User: The target is a DUF4926 domain-containing protein from Verrucomicrobiota.

Target sequence: MIEDLACVRLKRSIAPYPIPVGTTGAVVMVYDADPPGYEVEFFDNEGQTIQDPQTRQFTFTLMEEDLEVIP

Starting nanobody binder, numbered sequentially along the chain: QVQLQESGGGLVQPGGSLRLSCAASGSSGIHQVAGWYRQTPGNQRELVATILSSGTTFYADSLKGRFTISRENAENTVYLQMNSLKPEDTAIYYCKYVVFNSGLEFESYWGQGTQVTVSS

Predicted complex (target, then binder):
């Protein structure tokens, strides 16, 4: 289980999201579900929030297997 | 390199209000994510609220609109407005920042904590 405000890296492509594998971010919310869901904000190489161009959302709902925790 | 200083805690009567502040120093400021946690004796820290660099906020379900997180980017400060305080809100409140450093690395930092006591 990943803690809220953990630093993470995307480890596999998640369609339809245009986020490259290896992109870093932070877990901003952990949903109390089974299995748990994670709301993640990703950042570009300049540290700016990556926005989904279609939905205009600033976060992405992901599962634990989509994420690598950065120690 | 980043240091966080919480302030604004104290003793307040039930139904009262407090505004906590978390000021960051020692870096390029707050560009990413911040959150407030609280901890009671014998328990792990629990998330209270988070605020994203975009200004989007998230709250723990148990708070249901009594607390508001906000940020002031010009002063690298994150606030927690706490209203309608109850004795069960008594805890040490900590802020946590996730900061993007040049070199494509994220680091997280904790503050030292500020005590909030709600008692008649």
């Amino acid at each position: 289980m990943i803690e809220d405000l953990a630093c993470v890296r995307l480890k596999r492509s998640i369609a339809p999201y245009p986020i490259p594998v290896g992109t870093t971010g932070a877990v901003v919310m952990v949903y109390d579900a089974d299995p748990p869901g994670y709301e993640v904000e990703f950042f570009d190489n300049e540290g700016q929030t990556i926005q989904d161009p279609q939905t205009r959302q600033f976060t992405f709902t992901l599962m634990e297997e989509d994420l690598e925790v950065i120690p | 390199q980043v240091q966080l200083q919480e302030s604004g805690g104290g003793l307040v009567q039930p139904g009262g209000s407090l505004r906590l502040s978390c000021a960051a120093s020692g870096s390029s400021g707050i560009h990413q994510v911040a959150g407030w946690y609280r901890q009671t004796p014998g328990n792990q820290r629990e998330l209270v609220a988070t605020i994203l660099s975009s200004g989007t906020t998230f709250y723990a379900d148990s708070l249901k609109g009594r607390f508001t997180i906000s940020r002031e980017n010009a002063e690298n400060t994150v606030y927690l407005q706490m209203n309608s305080l109850k004795p069960e809100d008594t805890a040490i409140y900590y802020c946590k920042y996730v900061v993007f450093n040049s070199g494509l690395e994220f680091e997280s930092y904790w503050g030292q904590g500020t005590q909030v006591t709600v008692s008649s």

Expert: The structures and binding effects here are model predictions, so experiments might show something different.

User: The first step edits binder Thr50 to Val and Val98 to Thr, neither with known contacts, as the starting pose is uncertain. What does that do to predicted affinity?

Expert: Lowers it. The variant has no reliable pose either, so contacts cannot explain why.

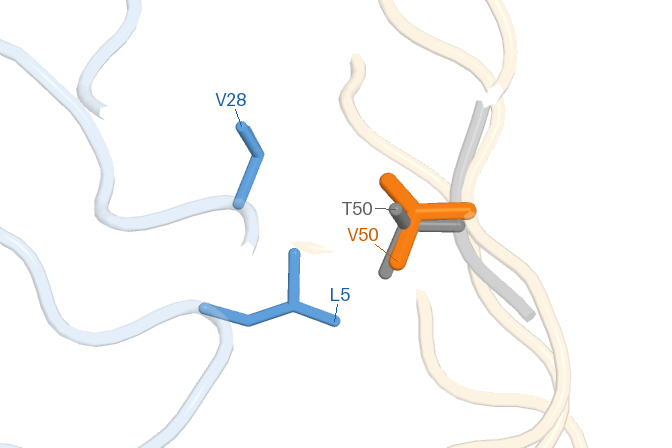
Thr50 to Val near target Leu5 and Val28, with the old side chain gray, the new one orange and target residues blue. Here and below, any dashes link polar atoms that lie close in one sampled model; the text goes by what most predictions agree on, which may be fewer bonds.

User: Is predicted binding enhanced by Gly35 to Asn with Tyr59 to Arg, again without known contacts?

Expert: No, diminished. The pose stays uncertain, leaving the cause open.

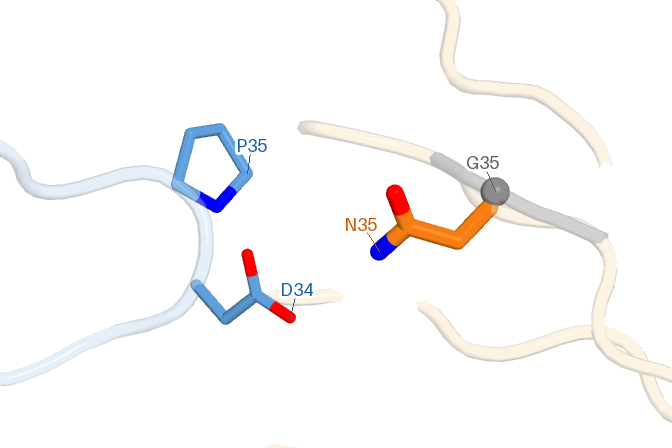
Gly35 to Asn with target Asp34 and Pro35, the old binder laid onto the new pose.

User: Tell me plainly whether Gln32 to Asp with Phe58 to Trp, in the same unplaced binder, helps or harms modelled binding.

Expert: Harms. No dependable interface emerges, and the starting binder remains the parent sequence.

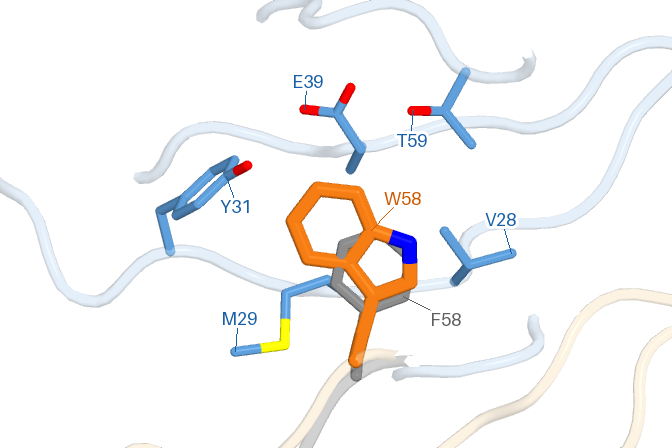
Binder Phe58 to Trp with target Val28, Met29, Tyr31, Glu39 and Thr59.

User: Binder Phe106, in CDR3, also lacks defined partners. Is predicted binding impaired by Phe106 to Leu?

Expert: Not at all; it's enhanced, and this becomes the parent sequence. A clear pose appears, with Leu106 against target Cys7, Thr24, Gly25 and Phe43. The smaller, more flexible hydrophobic side chain probably fits these strands better than a ring.

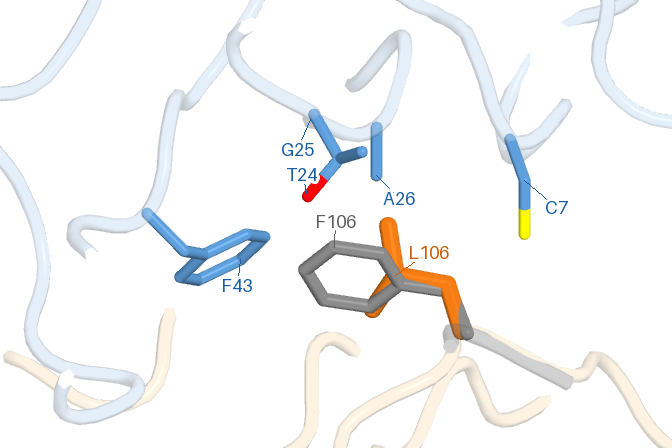
Phe106 to Leu with target Cys7, Thr24, Gly25 and Phe43.

User: In CDR2, Thr56 grazes target Phe58 and Tyr59 grazes target Met29. With Thr56 to Ile and Tyr59 to Ser, would the binder be expected to hold on more firmly?

Expert: No, about as firmly as before, so neither is kept. Ile56 rests on target Phe58 and binder Ser53 hydrogen-bonds to target Glu41. However, Ser59 has no lasting partner, and binder Leu47 and Phe58 lose some packing, perhaps cancelling the gains.

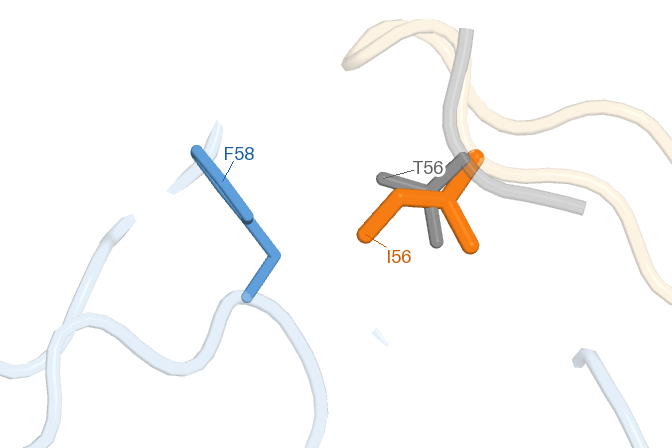
Thr56 to Ile with target Phe58.

User: Binder Phe100 lies against target Phe43 and Gly47. True or false: Phe100 to Asp, with Thr56 to Asp beside target Phe58, would cost predicted binding.

Expert: True, binding is predicted to drop, and the pose becomes uncertain. Carboxylates may suit these aromatic patches on an acidic target poorly.

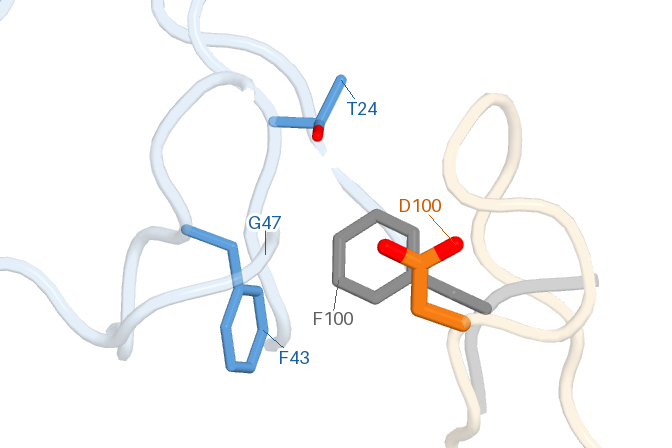
Phe100 to Asp with target Thr24, Phe43 and Gly47.

User: Binder Val33 touches target Leu5 and Val28, Thr50 touches target Leu5 and hydrogen-bonds to the Val28 backbone, and Leu52 meets target Val28 and Glu41. What do Val33 to Phe, Thr50 to Ser and Leu52 to Gln do to computed affinity?

Expert: They lower it sharply, leaving no reliable pose. Crowding or lost hydrophobic packing could be responsible, but no single edit can be blamed.

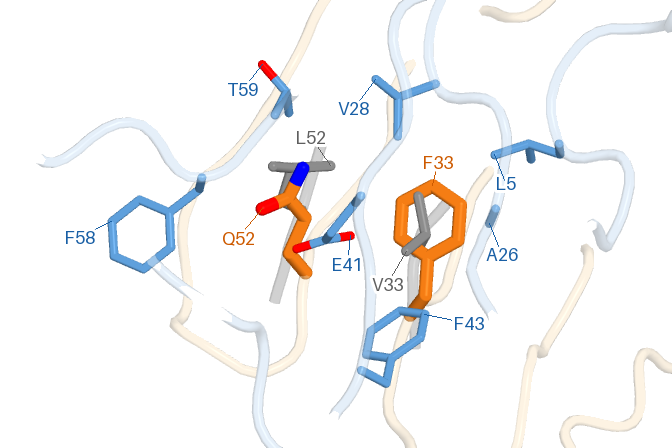
Val33 to Phe and Leu52 to Gln with target Leu5, Val28, Glu41 and Phe43.

User: Binder Ser54 contacts target Phe58, which Thr56 skims, while Phe100 meets target Phe43 and Gly47. Is predicted binding enhanced by Ser54 to Ala, Thr56 to Gln and Phe100 to Trp?

Expert: Yes, enhanced, and all three enter the parent sequence. Ala54 and Gln56 keep similar contacts, while Trp100 additionally reaches target Asn45 and Glu46. Its broader ring may cover that loop better, though its contribution is not isolated.

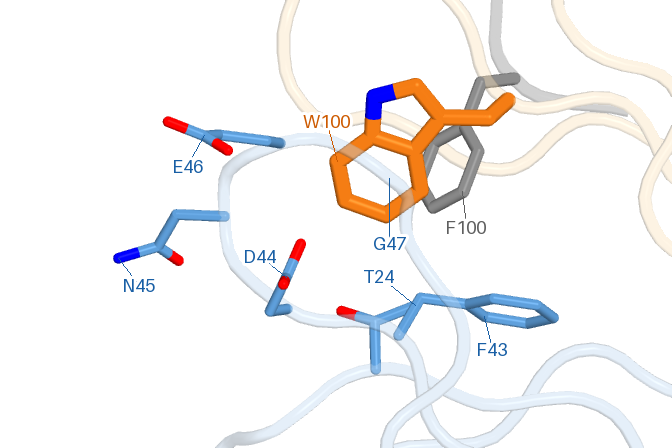
Phe100 to Trp with target Phe43, Asn45, Glu46 and Gly47.

User: Gln32, in CDR1, touches target Phe43 and hydrogen-bonds to the target's Gly47 backbone. Does Gln32 to Glu help or harm modelled binding?

Expert: Harms, greatly, and the pose is no longer dependable. Glutamate lacks the amide's hydrogen-bond donor and brings negative charge toward an acidic loop; either could matter.

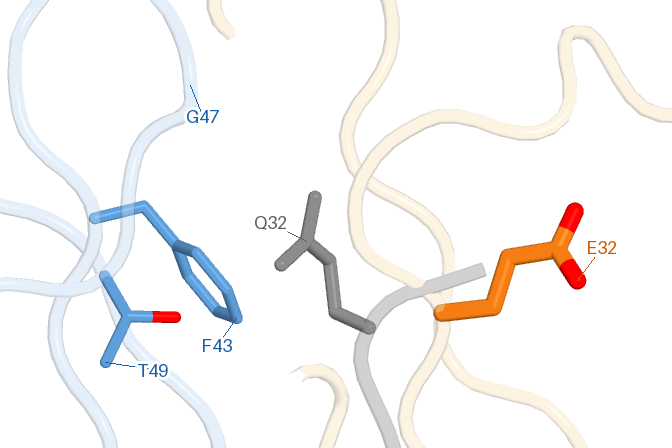
Gln32 to Glu with target Phe43, Gly47 and Thr49.

User: Binder Gly35 brushes target Leu5, while binder Lys96 packs against that leucine and hydrogen-bonds to its backbone. Is predicted binding impaired by Gly35 to Trp with Lys96 to Tyr?

Expert: Yes, impaired. The binder cannot be placed with confidence, possibly because two large rings crowd target Leu5.

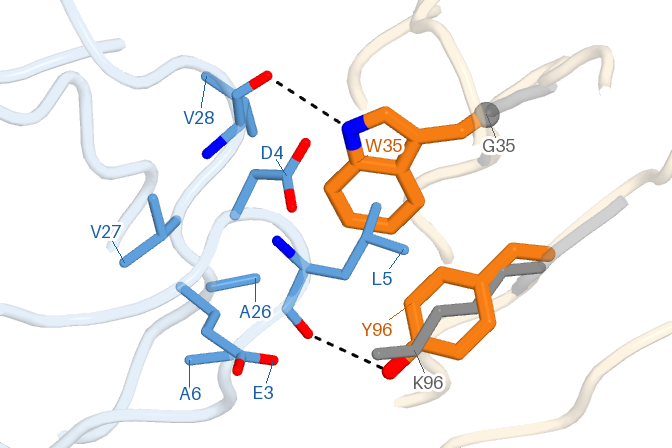
Lys96 to Tyr and Gly35 to Trp with target Asp4, Leu5, Ala26 and Val28.

User: Binder Tyr59 skims target Met29, and Val98 contacts target Leu5 and Ala26. With Tyr59 to Phe and Val98 to Ile, would the modelled binder hold on more firmly?

Expert: Yes, more firmly, and both join the parent sequence. Phe59 stays peripheral, while Ile98 adds target Cys7. The extra carbon plausibly fills a hydrophobic gap, though either edit could contribute.

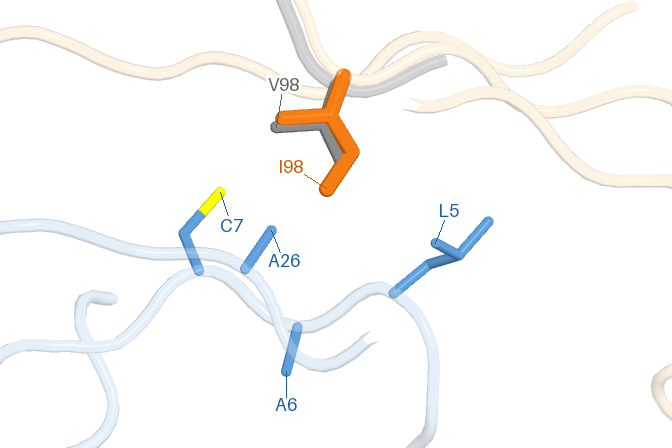
Val98 to Ile with target Leu5, Cys7 and Ala26.

User: True or false: Ile98 to Trp, at that contact with target Leu5, Cys7 and Ala26, would cost predicted binding.

Expert: True, some is lost. Trp98 gains a hydrogen bond to the target's Leu5 backbone but leaves Cys7, and binder Val33, Leu104 and Leu106 lose some packing. The ring seems too bulky here.

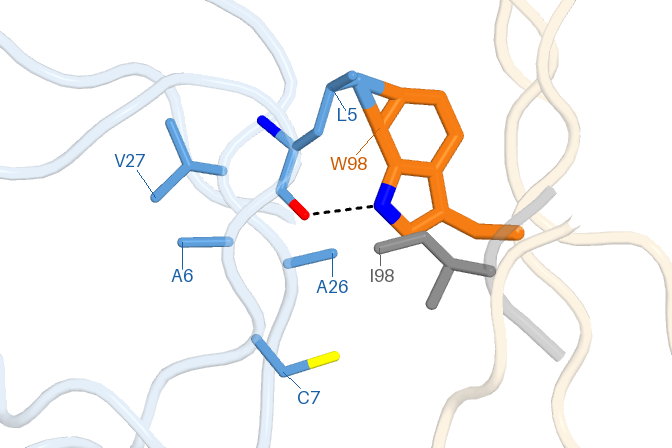
Ile98 to Trp with target Leu5, Cys7 and Ala26.

User: Binder Val33 sits against target Leu5 and Val28; binder Ser108 has no steady partner. What do Val33 to Ile and Ser108 to Ala do to predicted affinity?

Expert: They lower it. Ile33 keeps target Val28 but trades Leu5 for Glu41 and Phe43, while Ala108 stays unengaged. Weaker coverage of target Leu5 may be the cost.

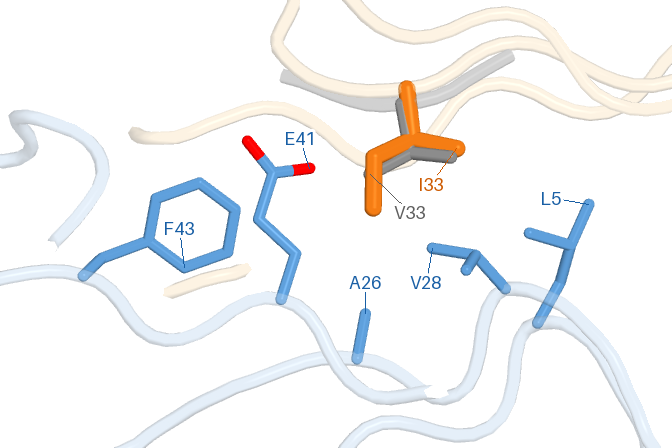
Val33 to Ile with target Leu5, Val28, Glu41 and Phe43.

User: Binder Phe59 grazes target Met29, and Leu106 covers target Cys7, Thr24, Gly25 and Phe43. Is computed binding enhanced by Phe59 to Tyr with Leu106 to Asp?

Expert: No, greatly diminished. Asp106 swaps that packing for a hydrogen bond to target Thr24, Tyr59 has no lasting contact, and binder Gln32 loses target Phe43 and Gly47. Despite new contacts elsewhere, placing charge on a largely nonpolar patch is probably costly.

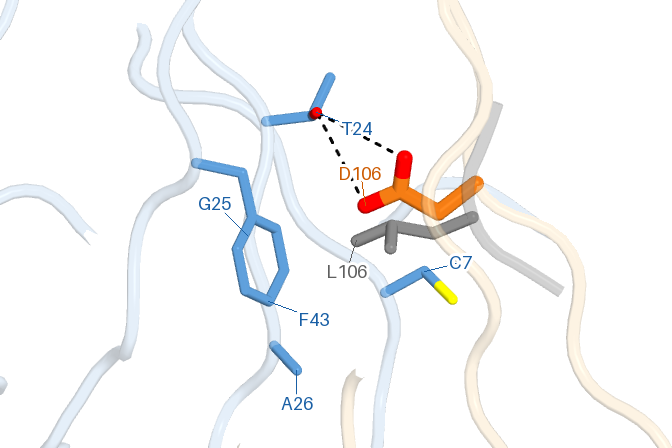
Leu106 to Asp with target Cys7, Thr24, Gly25 and Phe43.

User: Binder Gln56 brushes target Phe58 and Thr59, and Lys96 packs and hydrogen-bonds at target Leu5. Does Gln56 to Leu with Lys96 to Tyr help or harm predicted binding?

Expert: Harms. Leu56 settles on target Phe58, but Tyr96 meets target Leu5 without the backbone bond. Binder Tyr37 takes that bond up instead of one to target Asp4, and binder Val33 and Thr50 lose target Leu5. Lysine may help organize this region.

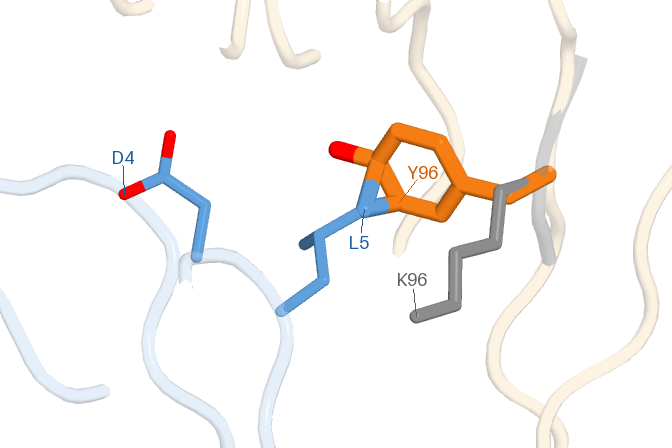
Lys96 to Tyr with target Asp4 and Leu5.

User: Binder Gln32 engages target Phe43 and Gly47, and Ala34 just reaches target Leu5. Is predicted binding impaired by Gln32 to Arg with Ala34 to Val?

Expert: Yes, impaired. Both positions keep their contacts, so these explain little, although binder Thr50 loses its packing against target Leu5.

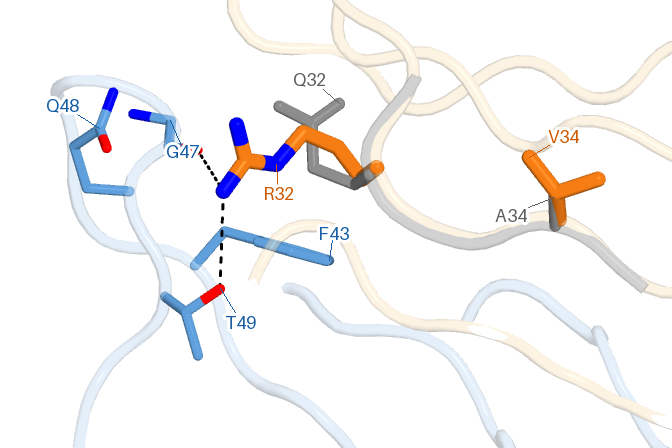
Gln32 to Arg and Ala34 to Val with target Phe43, Gly47, Gln48 and Thr49.

User: Binder Thr50 engages target Leu5 and Val28, Ala54 touches target Phe58, and Leu106 covers the patch around target Cys7. With Thr50 to Gln, Ala54 to Ser and Leu106 to Phe, would the modelled binder hold on more firmly?

Expert: No, far less firmly, and without a trustworthy pose. That fits the earlier preference for leucine at 106, though the other edits in this step may contribute.

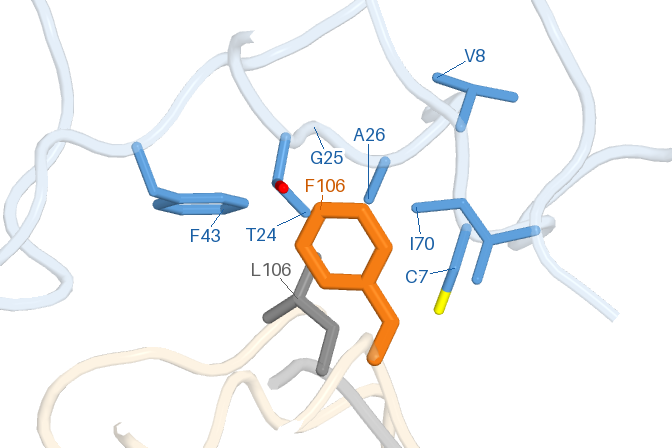
Leu106 to Phe with target Cys7, Thr24, Gly25 and Phe43, the variant laid onto the earlier design's pose.

User: Binder Gln32 still touches target Phe43 and bonds to its Gly47 backbone; Ser53 skims target Glu41 and Thr49. True or false: Gln32 to Leu with Ser53 to Arg would cost predicted binding.

Expert: False; the predicted gain is large, and both are kept. Leu32 retains target Phe43 without the hydrogen bond, Arg53 has no steady partner, and binder Leu52 gains target Phe58. Leucine may suit the aromatic surface, and arginine the target's negative charge, but their effects cannot be separated.

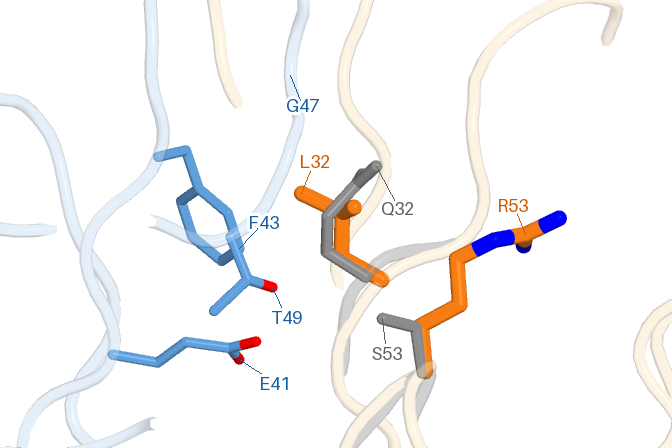
Gln32 to Leu and Ser53 to Arg with target Glu41, Phe43, Gly47 and Thr49.

User: Which design is best overall?

Expert: The one carrying Leu32, Arg53, Ala54, Gln56, Phe59, Ile98, Trp100 and Leu106. It has a confidently modelled interface and is predicted to bind far better than the start.

Final sequence: QVQLQESGGGLVQPGGSLRLSCAASGSSGIHLVAGWYRQTPGNQRELVATILRAGQTFFADSLKGRFTISRENAENTVYLQMNSLKPEDTAIYYCKYIVWNSGLELESYWGQGTQVTVSS

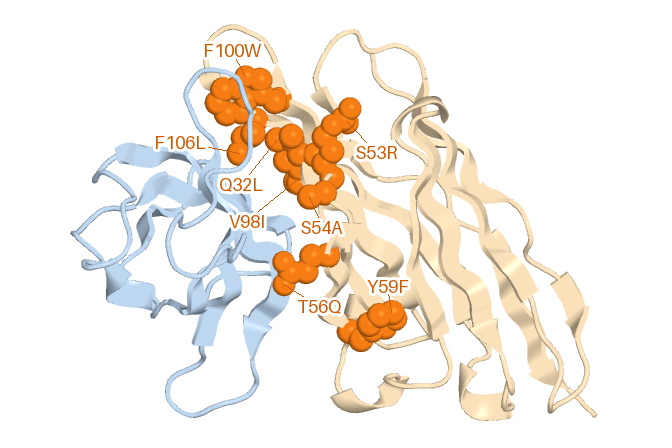
The final complex, with the target pale blue, the binder pale orange and side chains that differ from the start as orange spheres.

User: What does this target want from a binder?

Expert: The predictions favor well-sized hydrophobic side chains over its strands. The clearest case is binder Leu106 at target Cys7 and Phe43. Combined edits also support Ile98 at target Leu5 and Cys7, Leu32 at target Phe43, and Trp100 along the target's Asn45 to Gly47 loop.

They favor keeping the binder's compact Val33, along with Tyr37, Thr50 and Lys96, which hydrogen-bond to the target backbone at Asp4, Val28 and Leu5 respectively. Binder Leu47, Leu52 and Phe58 supply nonpolar packing around target Val28 and Met29.

They disfavor acidic side chains at binder positions 32, 100 and 106, aromatic rings at 98 and 106, and probably extra bulk around target Leu5. A new hydrogen bond does not appear to repay the loss of good packing.